# Side-chain replacements in a nanobody against a Ruminococcus DUF7668 protein

The target is a DUF7668 domain-containing protein from an unclassified Ruminococcus, and the sequence used here may be a single domain of it.

Target sequence: MTEQEAKDLAEPIIKEIVNCMADRRYDLIPDSIGFQAEGITIEDFKEWAEDYLTDNELSHYDRYGVPIDFQPQYDKSLYHQFWVDFDKSGTSFEACYDLSTDGKLNDLTLITEFVLHEDGIKVYIVDLHVM

The site on the target spans a loop from Ala37 to Ile40, a helical stretch from Asp44 to Asp55, and strand residues including Leu108 and Val126 to Val130. The binder is a nanobody of 124 residues.

Starting binder sequence: QVQLVESGGGLVQAGGSLRLSCAASRRSVSIKGMAWFRQAPGKEREFVAKISVKSGATTYGDSVKGRFTISRDNAEYLVYLQMDSLKPEDTAVYYCAAILKRTTSVAPEAFHYWGQGTQVTVSS

Residues are numbered sequentially along each chain, without an antibody numbering scheme. All structures and binding outcomes described here are computed, and none is measured. Each step makes one replacement in the best design so far, called the reference, and is compared with it.

## Around the target's Asp44 and Trp48

What does K101E do in the binder's CDR3?

Result: Predicted binding is greatly reduced, and the starting design remains the reference. The binder's Lys101 forms a salt bridge with the target's Asp44, hydrogen-bonds to the backbone of Gly39 and lies against Ile40. The glutamate variant cannot be placed reliably on the target, so its contacts are unknown. A likely cause is that it puts a negative charge beside Asp44, where lysine supplies a complementary positive one.

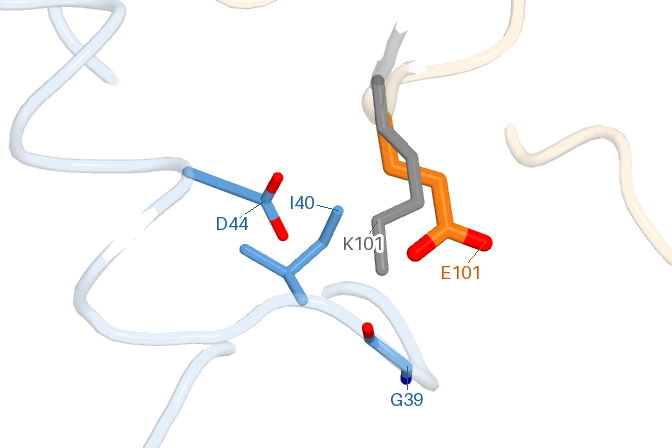
K101E beside the target's Gly39, Ile40 and Asp44, with the old side chain in gray, the new one in orange and target residues in blue. The close-ups each come from a single predicted structure, whose polar contacts are dashed; some don't hold up in repeat predictions, and the text doesn't count them.

How does the binder fare with S30L in CDR1?

Result: The variant ranks lower and is set aside. The binder's Ser30 rests against the target's Trp48 and hydrogen-bonds to Asp127. With leucine, the modelled binding arrangement is uncertain. A hydrophobic side chain might suit the tryptophan, but it has no hydroxyl to offer the aspartate, which may account for the loss.

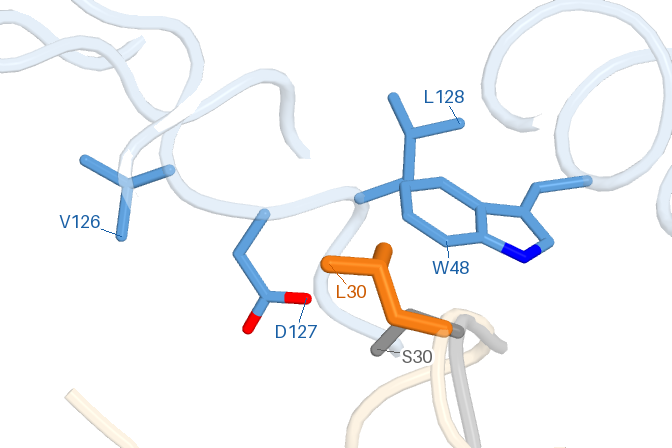
S30L with the target's Trp48, Val126, Asp127 and Leu128.

What follows from L100W in CDR3?

Result: This design underperforms in silico, so the reference keeps leucine. The binder's Leu100 sits against the target's Ile40 and Trp48, and its backbone hydrogen-bonds to Trp48. No dependable placement emerges for the tryptophan variant. Its rigid double ring may fit this spot less well than leucine's branched side chain.

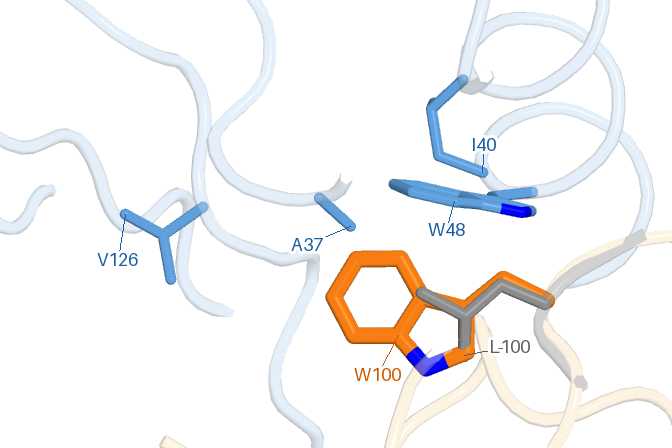
L100W with the target's Ala37, Ile40, Trp48 and Val126.

How does S30F compare with the reference?

Result: Predicted binding is reduced, and serine stays. Phenylalanine could in principle stack with the target's Trp48, but the complex is too uncertain to show such a contact. Like leucine, it cannot reproduce the hydrogen bond from the binder's Ser30 to the target's Asp127, a plausible shared reason for the two outcomes.

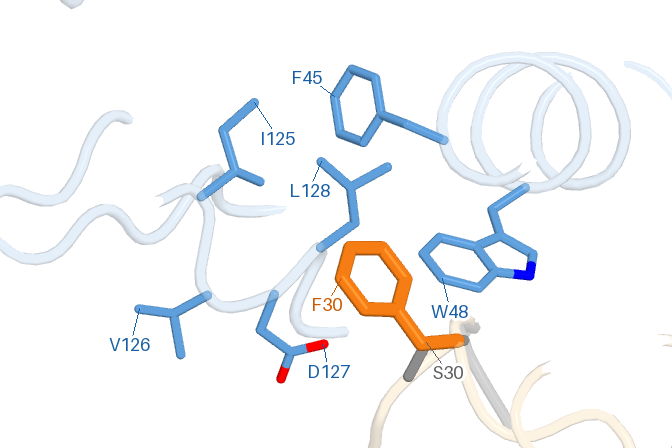
S30F among the target's Phe45, Trp48 and Ile125 to Leu128.

What happens with K101Y?

Result: The design ranks far lower and is dropped. Tyrosine gives no trustworthy model of the complex, and it lacks the charge that pairs the binder's Lys101 with the target's Asp44. Since a neutral residue and an acidic one both fare very poorly, repulsion alone is an unlikely explanation. The position appears to need the positive charge or flexible reach of lysine.

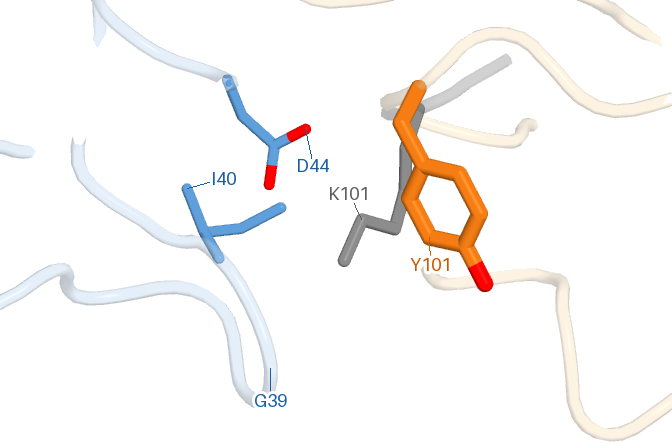
K101Y near the target's Gly39, Ile40 and Asp44.

## Binder positions near the target's Asp127

What is the effect of S28T in CDR1?

Result: The variant outperforms the starting design in silico and becomes the reference. The binder's Ser28 hydrogen-bonds to the target's Asp127, whereas Thr28 in this model only grazes Asp127, Leu128 and His129. These contacts do not explain the gain. Threonine keeps a hydroxyl and generally favors extended backbone shapes, so it may help CDR1 lie along the target's strand.

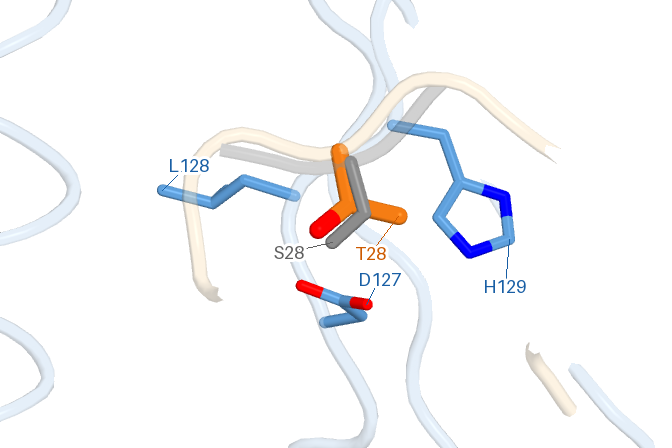
S28T alongside the target's Asp127, Leu128 and His129.

With Thr28 in place, what does L100Y do?

Result: Predicted binding falls sharply, and leucine is retained. In this reference, the binder's Leu100 touches the target's Trp48 and hydrogen-bonds to it through the backbone. The tyrosine variant has no well-defined position on the target. Both aromatic replacements lose ground, suggesting that a ring fits poorly here. Bulk alone cannot explain the size of the drop, since tyrosine is smaller than tryptophan.

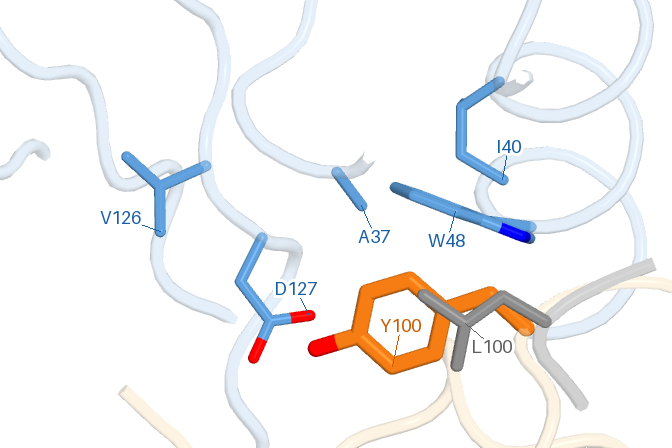
L100Y with the target's Ala37, Ile40, Trp48, Val126 and Asp127.

How does Y113F, at the end of CDR3, affect the design?

Result: It underperforms by a wide margin in silico and is not carried forward. The binder's Tyr113 only brushes the target's Asp127, and Phe113, which lacks the hydroxyl, makes no lasting contact with the target. Elsewhere, the binder's Lys101 gains contact with the target's Ile40. These small shifts leave so large a drop unexplained.

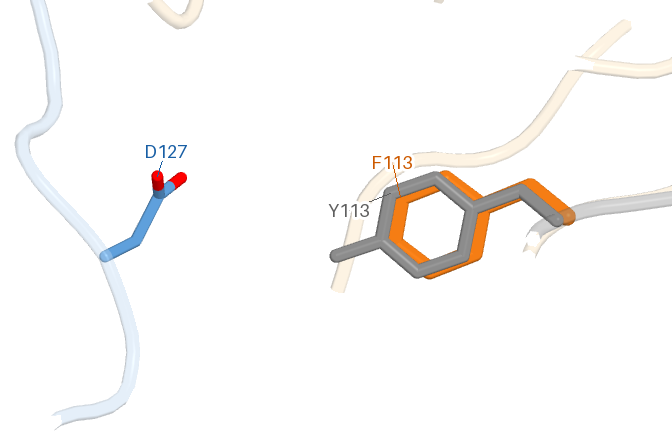
Y113F and the target's Asp127.

What comes of S30G?

Result: The design ranks lower, leaving the reference as it is. Glycine gives up the hydrogen bond from the binder's Ser30 to the target's Asp127 and keeps only a faint contact with Trp48. The binder's Arg27 gains a backbone hydrogen bond to the target's His129, and Lys101 meets the target's Ile40, but these evidently do not compensate. Because glycine cannot crowd its neighbors, the outcome suggests that serine contributes more than small size.

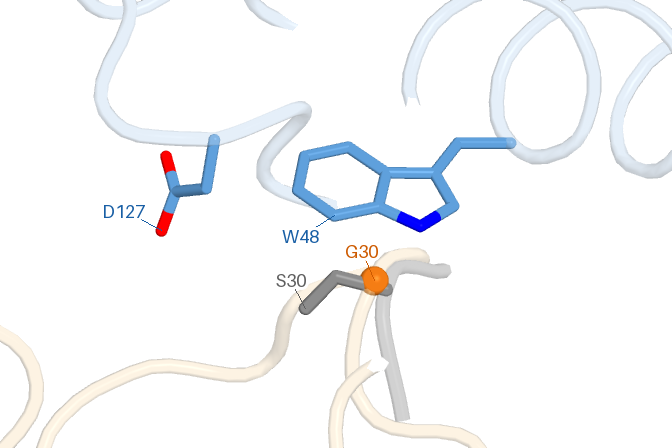
S30G beside the target's Trp48 and Asp127.

## CDR1 against the target's strand and helix

What does R27T do to the design?

Result: Predicted binding is much reduced, so arginine stays. The binder's Arg27 lies against the target's Val130, and their backbones are hydrogen-bonded. The threonine variant cannot be positioned with any certainty. Threonine could in principle make the same backbone bond, so arginine's long side chain may help hold that pairing in place. Its charge may also suit this acidic target.

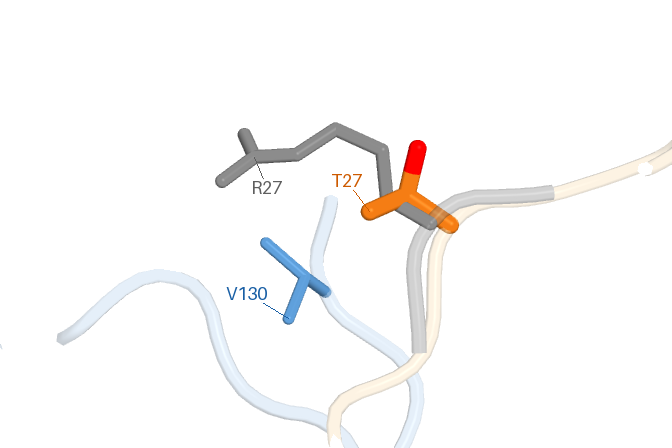
R27T next to the target's Val130.

And R26S, one position earlier?

Result: This variant underperforms in silico and is also set aside. The binder's Arg26 rests against the target's His129 and hydrogen-bonds to it, while Ser26 makes only glancing contact. The binder's Arg27 picks up a backbone hydrogen bond to that histidine. Serine is polar, but it is probably too short to replace the surface and reach of arginine.

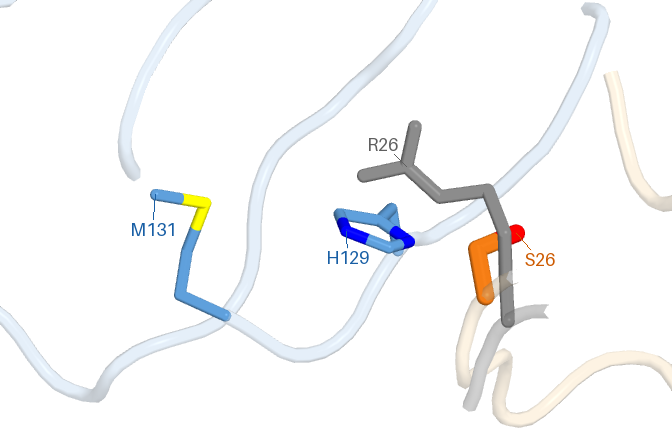
R26S with the target's His129 and Met131.

How does K32R change matters?

Result: Predicted binding is improved, and the design carrying Thr28 and Arg32 becomes the reference. The binder's Lys32 forms a salt bridge with the target's Asp51. Arg32 keeps that bridge and also settles against the target's Trp48, although the binder's Arg102 loses its own bridge to Asp51. Arginine's flat, charged end suits aromatic surfaces as well as carboxylates, so serving both neighbors is a plausible source of the gain.

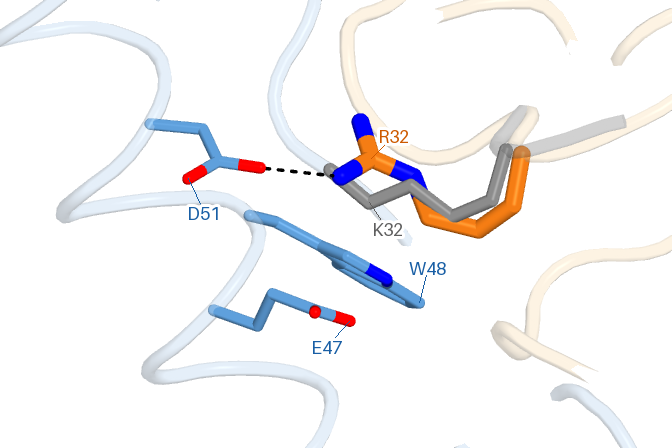
K32R with the target's Glu47, Trp48 and Asp51.

## The target's Trp48 and Asp127

With Arg32 present, what does S30M do?

Result: The variant ranks far lower and is discarded. The binder's Met30 touches both the target's Trp48 and Asp127, but serine's hydrogen bond to Asp127 is gone. The binder's Arg27 again gains a backbone hydrogen bond to the target's His129. Covering a carboxylate with a nonpolar side chain while removing its partner is probably costly, even when contact is maintained.

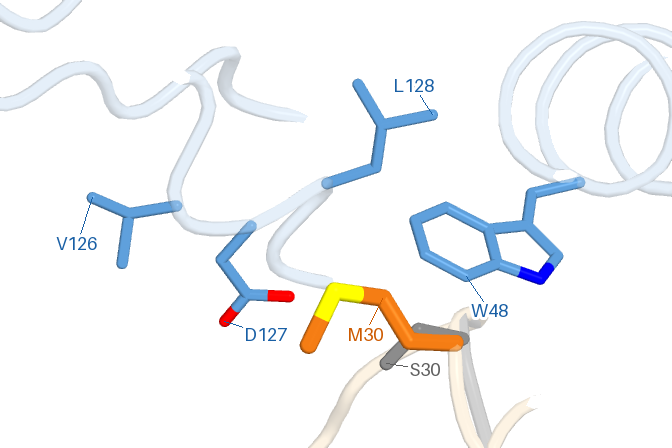
S30M with the target's Trp48, Val126, Asp127 and Leu128.

What is the outcome of Y113M?

Result: Predicted binding is essentially unchanged, and the reference keeps tyrosine. The slight contact between the binder's Tyr113 and the target's Asp127 disappears, and Met113 has no consistent partner on the target. Methionine lacks a hydroxyl just as phenylalanine does, so hydroxyl loss alone cannot explain the Y113F outcome. The two are tested in different references, and their contacts do not account for the contrast.

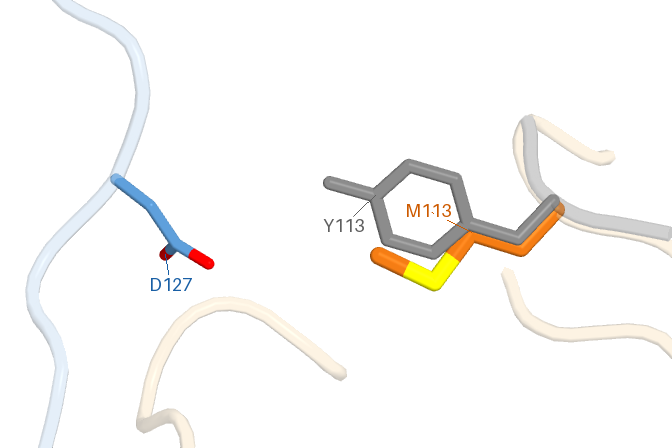
Y113M and the target's Asp127.

How does S30G fare in the reference that includes Arg32?

Result: It again ranks lower, and serine remains. The binder's Gly30 loses the hydrogen bond to the target's Asp127 and scarcely reaches Trp48. The binder's Arg27 gains a backbone hydrogen bond to the target's His129 and Leu100 meets the target's Ile40, while the binder's Val29 loses contact with the target's Leu108. Every replacement tried at position 30 removes the hydroxyl, which is the simplest inferred reason that all underperform.

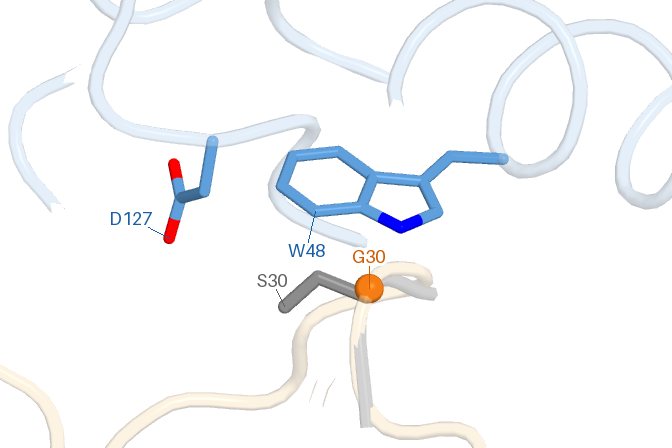
S30G in the Arg32 design, beside the target's Trp48 and Asp127.

## The resulting interface

The best design carries S28T and K32R. It ranks far higher than the starting design, and its interface is predicted with moderate confidence.

Final binder sequence: QVQLVESGGGLVQAGGSLRLSCAASRRTVSIRGMAWFRQAPGKEREFVAKISVKSGATTYGDSVKGRFTISRDNAEYLVYLQMDSLKPEDTAVYYCAAILKRTTSVAPEAFHYWGQGTQVTVSS

In this model, the binder's Thr28 hydrogen-bonds to the target's Asp127 and the backbone of Leu128, contacts not evident when it is first introduced. The binder's Lys54, in CDR2, forms salt bridges with the target's Asp51 and Asp55.

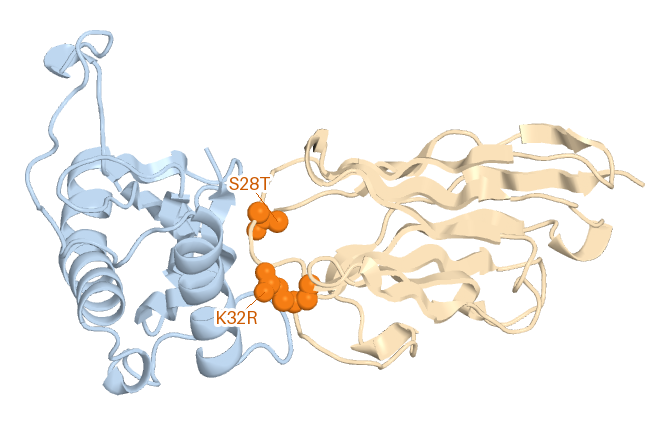
The whole final complex, with the target in pale blue, the binder in pale orange and the side chains that differ from the start as orange spheres.

## What this target wants from a binder

The predictions favor a CDR1 that runs along the target's strand, with the binder's Arg27 and Val29 pairing through their backbones with the target's Val130 and Leu128. Long arginine side chains are preferred at binder positions 26 and 27. Small hydroxyl-bearing residues suit the target's Asp127, with threonine at 28 and serine at 30. The binder's Val29, though never varied, supplies hydrophobic contact with the target's Trp48, Tyr52, Leu108 and Leu128.

Along the target's acidic helix, the predictions favor positive charge: lysine at binder position 101 for Asp44, and arginine at 32 for Asp51 and the neighboring Trp48. The binder's Arg102 and Lys54 fit this pattern but are untested. Leucine is preferred at binder position 100, beside the target's Trp48.

The binder changes to avoid, according to these predictions, are glycine or large nonpolar residues at 30, aromatic rings at 100, loss of the lysine at 101, and short side chains at 26 or 27. At position 113, methionine is tolerated and phenylalanine is strongly disfavored, for reasons the contacts do not reveal.